Designing a nanobody against an Lcl C-terminal domain

A protein surface that mixes leucines and tyrosines with glutamates, glutamines and lysines poses a chemical problem: a binder must cover the greasy groups without stranding the polar ones away from water. The site here, formed by helices and adjoining loops of an Lcl C-terminal domain-containing protein from Nitrospinota, was of this kind.

Target sequence: MEADLLWSKNDSRQELAKWLNWDEAKAYAKACNEQKYLGYSDWRLPAKSELRNLFKNSDAYRELFLNEPKKIKQVVSNYKGGGESSFWTCETRFDSYAWKSYFPSGKELCVDPQVSTTGTSIRLVRDL

Starting nanobody: EVQLVESGGGLVQAGGSLRLSCVASGIKFSSNAGAWYRQPPGNERDWVATIFGSLTFYADSVKGRFTVSRDNAKNTLYLQMNSLEPEDTATYYCWDFRHNIWGQGTLVTVSS

Modelled complex:
């Protein structure tokens, strides 16, 4: 039987108003668990395949996670992403590079985990 | 209604210290990120520091000199500013990103 997943409603940019490198994304997950973010303490970074499945219906993803209330005032734009957003995964290559996944393209790249990249955040997940 | 009120600004000589406070109502810093920004005279607002649980982040220009912290019982965010320089002169704001609410700001002037 396949395990069910629970995704956090907000990603790290939505919670922090900043982008994260991979080491910071891991620290964010740890901080969420320490403070029982949304009532849970078993948050983790997603696998590439889990993000792939989450992103495969891009309209559903936008509706569930990217709609913002119309009454919210303009956010300071210094933290805007570009045309695509990217999300960290738990996966590495050669123990030296970290994988990230892009929405909506589905592109997956392996990059230096300590380089800050505009537009990269993390959406936490937990097993049900 | 969400409200943020900053205090603790003032005039200080270079090398001095100040502690800023931001008291919140309508939100809880125990459940949300808290952030400090500053606006130097004639310039745009710049990010200074963020706290979320035990996690802290700092702009490169203030690392090692500024410390963000919070007191959940008082629902208050702090910015301890040490080794102040004239370039730190600005109006300092706390900000709640989720509700897009700013405080009124508190002026810090660092004289040489």
């Amino acid at each position: 039987m396949e395990a069910d997943l629970l995704w956090s409603k907000n990603d790290s940019r939505q919670e922090l108003a900043k982008w994260l490198n991979w080491d910071e994304a891991k620290a964010y997950a740890k901080a969420c668990n320490e403070q029982k973010y949304l009532g849970y303490s078993d948050w983790r970074l997603p696998a590439k395949s889990e993000l792939r499945n989450l992103f495969k219906n891009s309209d559903a993803y936008r509706e569930l996670f990217l709609n913002e209330p119309k009454k919210i005032k303009q956010v300071v734009s210094n933290y805007k992403g570009g045309g695509e957003s990217s999300f960290w995964t738990c996966e590495t290559r050669f123990d030296s590079y970290a994988w990230k996944s892009y929405f909506p393209s589905g592109k997956e790249l392996c990059v230096d985990p300590q380089v800050s990249t505009t537009g990269t955040s993390i959406r936490l997940v937990r097993d049900l | 209604e969400v409200q943020l009120v900053e205090s603790g600004g003032g005039l200080v000589q270079a090398g001095g210290s100040l502690r800023l406070s931001c008291v919140a109502s309508g939100i809880k810093f125990s459940s949300n990120a808290g952030a400090w920004y500053r606006q130097p005279p004639g310039n745009e607002r710049d990010w200074v520091a963020t706290i979320f649980g035990s996690l802290t982040f700092y702009a490169d220009s203030v690392k090692g000199r500024f410390t963000v912290s919070r007191d959940n019982a008082k629902n208050t965010l702090y910015l301890q500013m040490n080794s102040l320089e004239p370039e730190d002169t600005a109006t300092y704001y706390c900000w709640d990103f989720r509700h897009n609410i700013w405080g009124q700001g508190t002026l810090v002037t660092v004289s040489s």

All structures and binding changes came from computational prediction, and none was measured in the lab. Each variant was built on and compared with the working design, the best one up to that point. Numbering runs sequentially along each chain, with no antibody scheme applied.

Variant 1. What happened to predicted binding with A33S was that it fell sharply. The binder's A33, in CDR1, had rested against target L16, and with serine no reliable complex emerged. A hydroxyl probably suited this leucine poorly, since burying it costs hydrogen bonds to water.

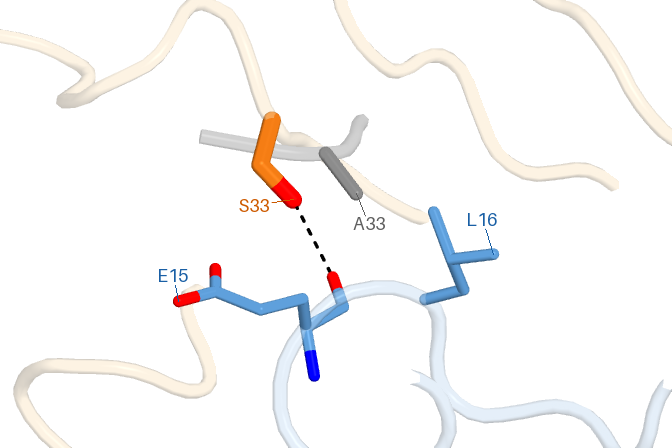
A33S near target E15 and L16, with the old side chain gray, the new one orange and target residues blue. Throughout, dashed lines are the polar contacts of just the one model drawn; the text follows the consensus of the predictions, so the two can differ.

Variant 2. Taken on its own, R98G appeared about neutral for predicted binding. The CDR3 arginine's salt bridge to target E15 vanished, as did contacts from other binder residues to target Q14, L16 and A17. Salt bridges often barely repay the cost of shedding water, but why the other losses mattered so little was unclear. The starting sequence remained the working design.

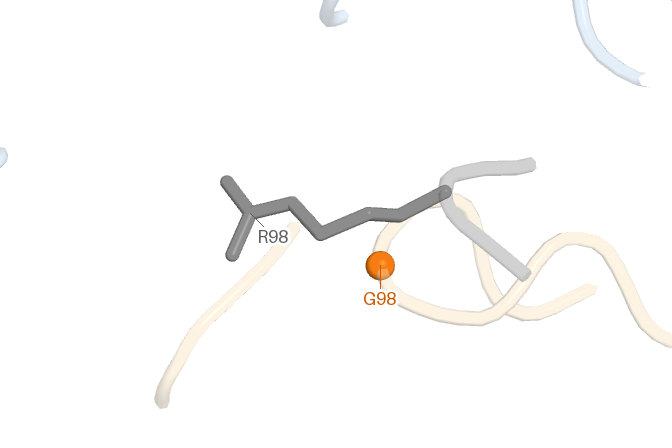
R98G, with the old binder laid onto the new pose and no target residue close enough to draw.

Variant 3. The effect of G34M/G53Y on predicted binding was positive. In CDR2, G53 had offered a backbone hydrogen bond to target Q35, whereas tyrosine lay against target Q35 and Y37. Binder position 34, in CDR1, made no lasting contact before or after. The added ring may have outweighed the loss of contacts from binder F52 to target Q35 and binder S54 to target E34, although neither swap was tested alone. Both were carried forward.

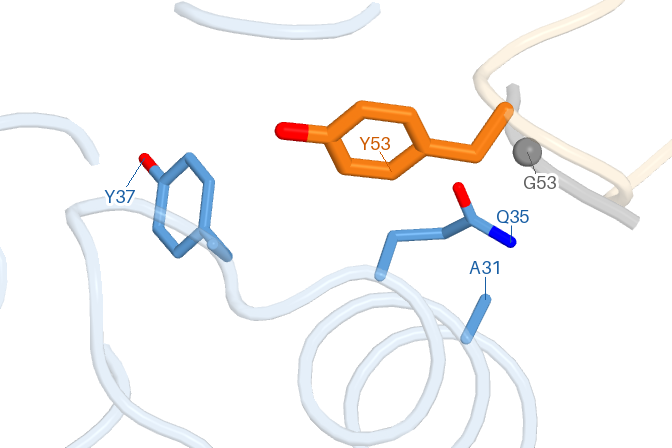
G53Y beside target A31, Q35 and Y37.

Variant 4. In the computational screen, F52I was predicted to weaken binding greatly. The CDR2 phenylalanine had nestled among target E15, L16, Y28 and C32, and the variant could not be placed with confidence. Isoleucine is also hydrophobic, so the ring's reach and flat shape probably mattered.

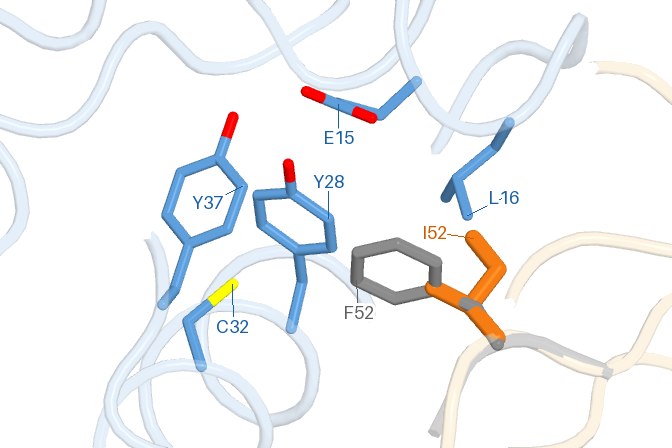
F52I laid onto the earlier pose, with target E15, L16, Y28, C32 and Y37.

Variant 5. Modelled binding to the target, given T50V/W95M, dropped. Binder position 50, in CDR2, only grazed target L16 and K18 either way. In CDR3, methionine lost the tryptophan's contacts with target A17 and V75, and binder F97 lost target Q14. This made W95M the likelier cause, without proving it.

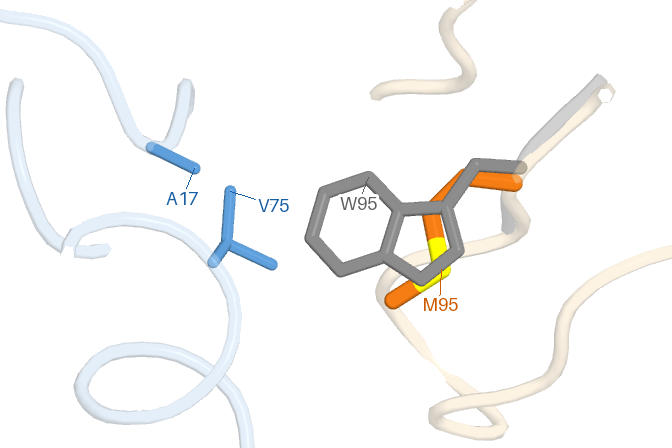
W95M near target A17 and V75.

Variant 6. With Y53N/H99E, predicted binding went far down. The swaps removed the ring that met target Q35 and Y37 and put an acid at a CDR3 position with no steady contact. No dependable complex remained to help distinguish lost packing from an unfavorable charge.

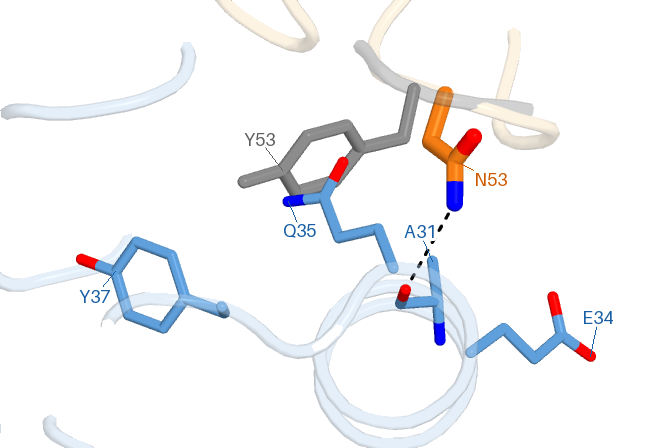
Y53N with target A31, E34, Q35 and Y37.

Variant 7. Taken as a pair, Y53V/R98Y appeared to disfavor predicted binding strongly. Binder Y53 had covered target Q35 and Y37, while R98 in this working design made a backbone hydrogen bond to target K71. The variant found no convincing placement. Valine's short reach or the new ring's bulk could have been responsible.

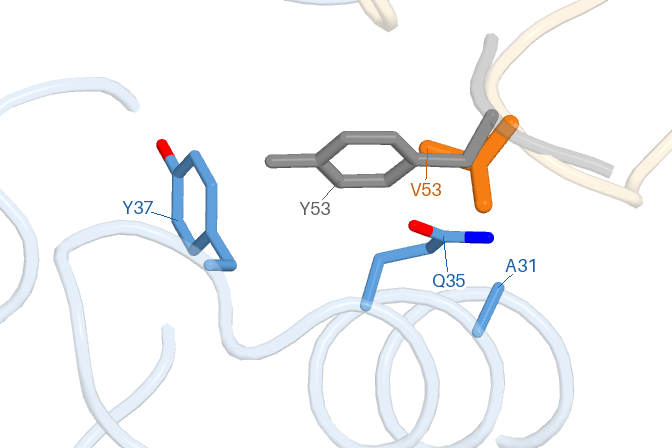
Y53V with target A31, Q35 and Y37.

Variant 8. The computed effect of F57E/F97L on binding was strongly negative. Binder F57, in CDR2, had touched target L16, K18, L20 and E24, and F97, in CDR3, had touched target Q14, E15, A17 and I72. With both rings gone, the pose became uncertain. Repulsion from target E24 and reduced CDR3 packing were both plausible causes.

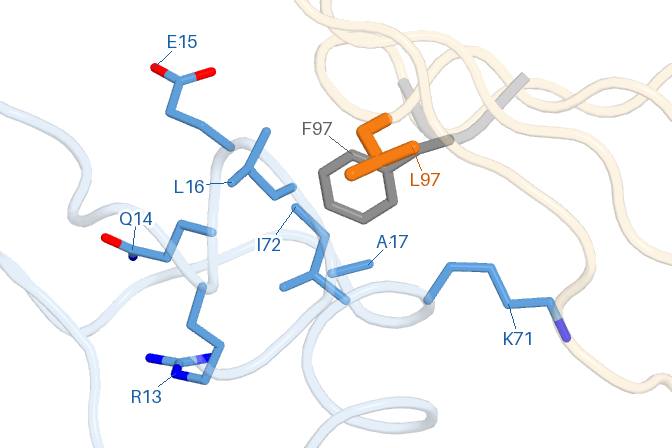
F97L among target R13 to A17, K71 and I72.

Variant 9. The screen predicted that F57L would strengthen binding. Leucine gave up target L16, K18 and L20, keeping only E24. Elsewhere, binder Y53 gained target A31 and binder S54 regained its hydrogen bond to target E34, while binder F52 and L55 lost target C32 and A31, respectively. The smaller side chain may have let CDR2 settle more favorably along the helix. This swap joined the working design.

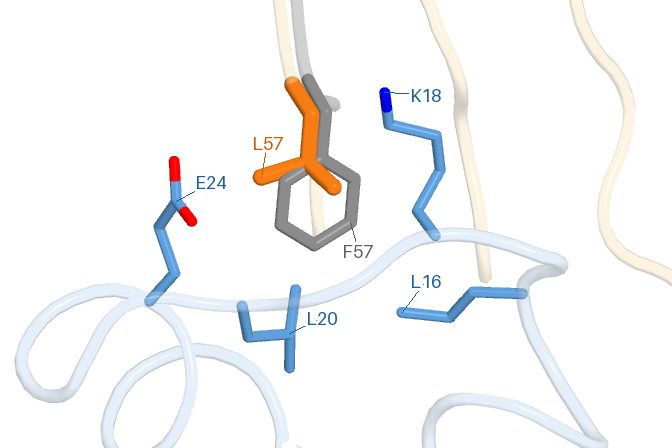
F57L beside target L16, K18, L20 and E24.

Variant 10. Given Y53N/W95F, expected binding dropped steeply. Binder Y53 had by now spanned target A31, C32, Q35 and Y37, but asparagine reached only Q35. The new F95 met target V75 instead of A17, and binder F97 and R98 both lost target E15. Binder F52 recovered target C32, apparently too little to offset losses in both loops.

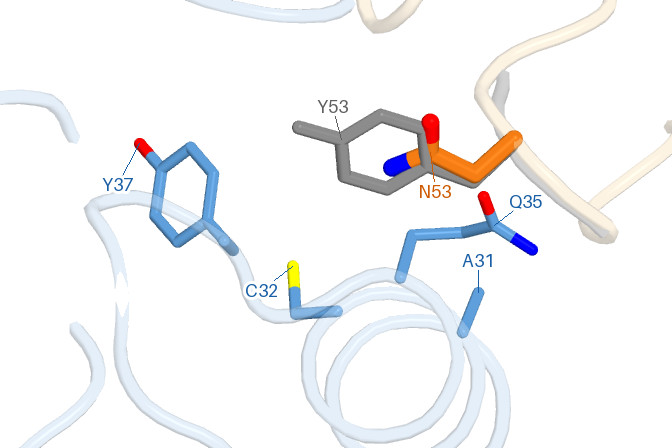
Y53N with target A31, C32, Q35 and Y37.

Variant 11. What happened with F97D was that predicted binding plunged. The binder's ring had lain along target Q14, E15, L16 and A17, and aspartate left no trustworthy pose. A short acid probably both forfeited that packing and repelled target E15.

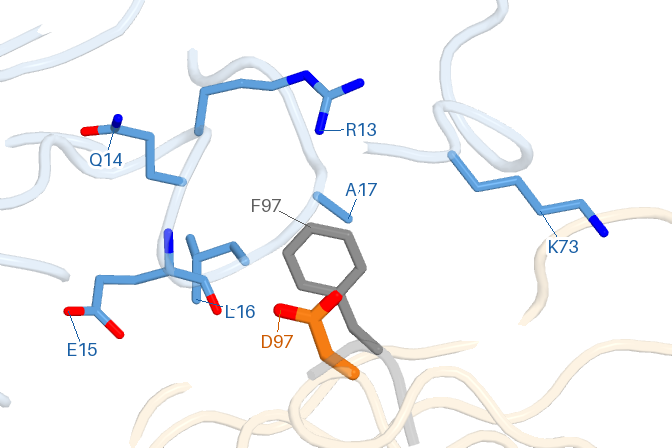
F97D laid onto the earlier pose, with target R13 to A17 and K73.

Variant 12. Taken together, Y53F/L57F appeared to disfavor modelled binding heavily. Binder F57 recovered its former contacts, but F53 held only target Q35 and Y37, and binder S54 lost its hydrogen bond to target E34. The drop exceeded the earlier gain from F57L, hinting that the tyrosine hydroxyl also mattered.

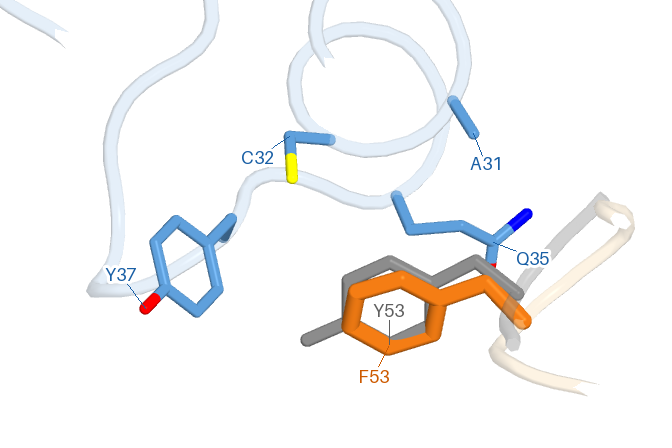
Y53F with target A31, C32, Q35 and Y37.

Variant 13. The effect of T50D/W95I on computed binding was markedly negative. Aspartate, like threonine, merely brushed target L16 and K18, while isoleucine lost the tryptophan's contact with target A17. Binder Y53 also lost target C32, and binder F97 lost target E15. Either the missing indole or a charge near leucine could have been costly.

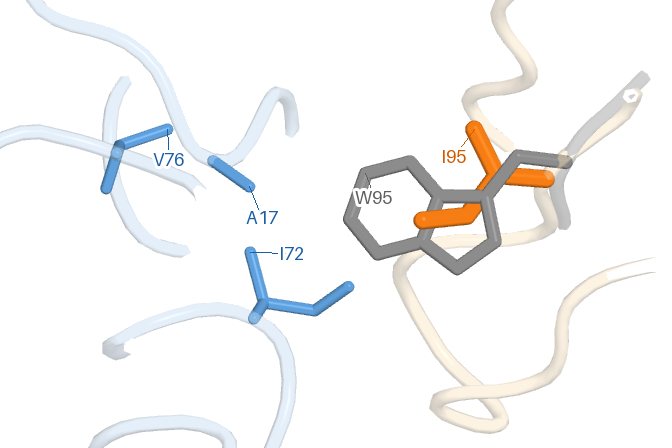
W95I near target A17, I72 and V76.

Variant 14. In the screen, Y53K was predicted to leave binding about unchanged. Lysine lost target A31 and C32 but kept Q35 and Y37. Its long carbon chain may have stood in for the ring, with a polar tip suited to these partly polar surroundings. The working design kept tyrosine.

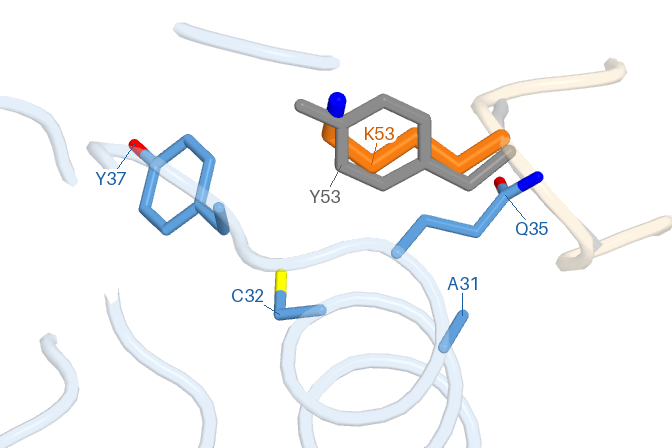
Y53K with target A31, C32, Q35 and Y37.

Variant 15. Predicted binding, given A33R/F52H, dropped severely. Both original residues had touched target L16, and F52 also met target E15, Y28 and Y37. No credible complex was found, perhaps because a bulky cation and a more polar ring suited this largely hydrophobic patch poorly.

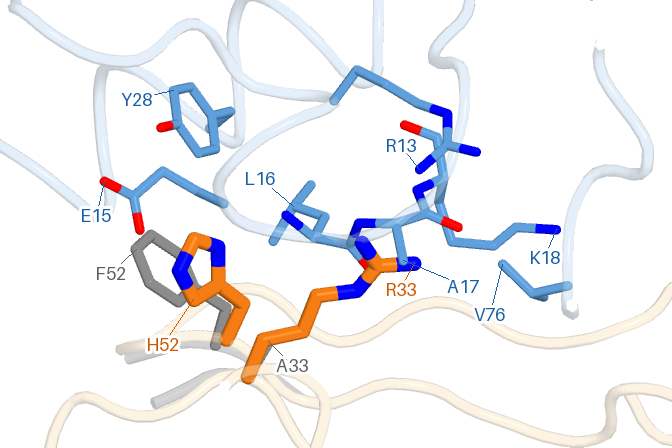
A33R/F52H laid onto the earlier pose, with target residues including E15, L16 and Y28.

Variant 16. With Y53V, expected binding went down. Valine retained target A31 and Q35 but lost C32 and Y37. New contacts from binder F52 to target A31 and C32, and from binder L57 to target K18, did not compensate. Comparison with lysine suggested that reaching target Y37 was important.

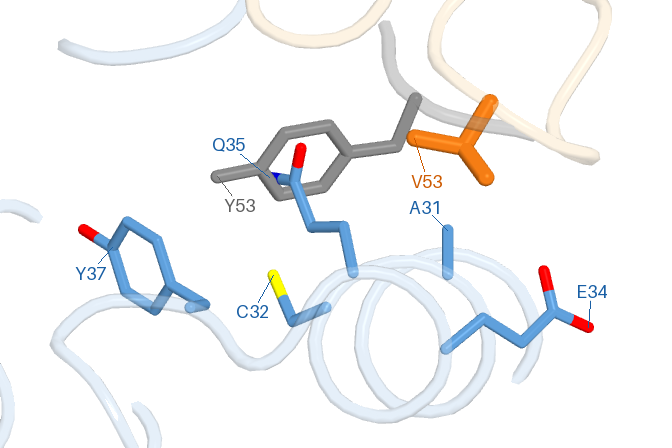
Y53V with target A31, C32, E34, Q35 and Y37.

Variant 17. Taken on its own, A33L appeared to disfavor predicted binding strongly. Leucine still touched target L16, but binder F97 lost target E15 and L16, and binder Y53 lost target C32. The extra bulk probably propped the neighboring loops away from the surface.

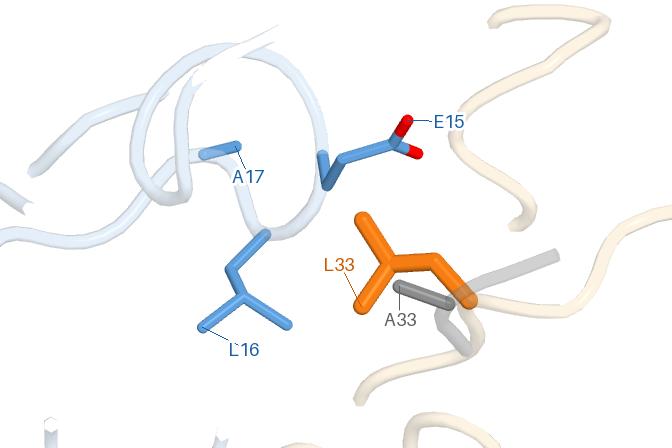
A33L near target E15, L16 and A17.

The best design overall was variant 9, carrying G34M/G53Y/F57L. It was predicted to bind far better than the start, with moderate confidence in the modelled interface.

Final nanobody: EVQLVESGGGLVQAGGSLRLSCVASGIKFSSNAMAWYRQPPGNERDWVATIFYSLTLYADSVKGRFTVSRDNAKNTLYLQMNSLEPEDTATYYCWDFRHNIWGQGTLVTVSS

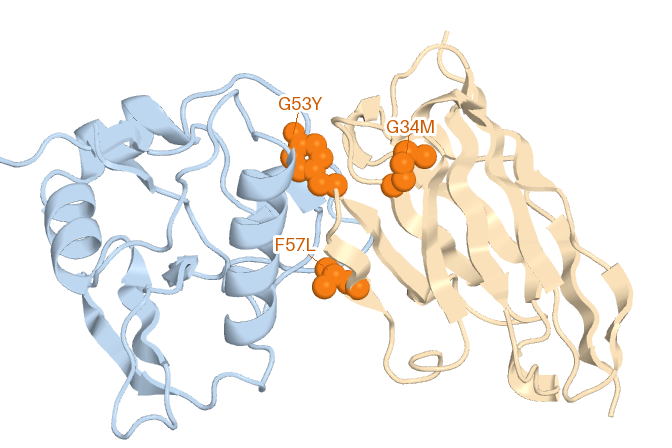
The final complex, with the target pale blue, the binder pale orange and side chains that differ from the start as orange spheres.

The predictions favored a close hydrophobic fit around target L16, supplied by a small alanine at binder position 33 and phenylalanines at 52 and 97. Binder W95, against target A17, also seemed worth keeping, although it was never changed alone. In CDR2, they favored a long side chain with a polar tip at 53, tyrosine or lysine, reaching target Q35 and Y37. Leucine was preferred to phenylalanine at 57, and came with a hydrogen bond from binder S54 to target E34. The binder's R98 salt bridge looked dispensable in the starting design, and the role of its M34 remained unresolved.

The predictions argued against a hydroxyl or added bulk at binder position 33, loss of the ring at 52, a short side chain at 53, and an acid at 97 beside target E15.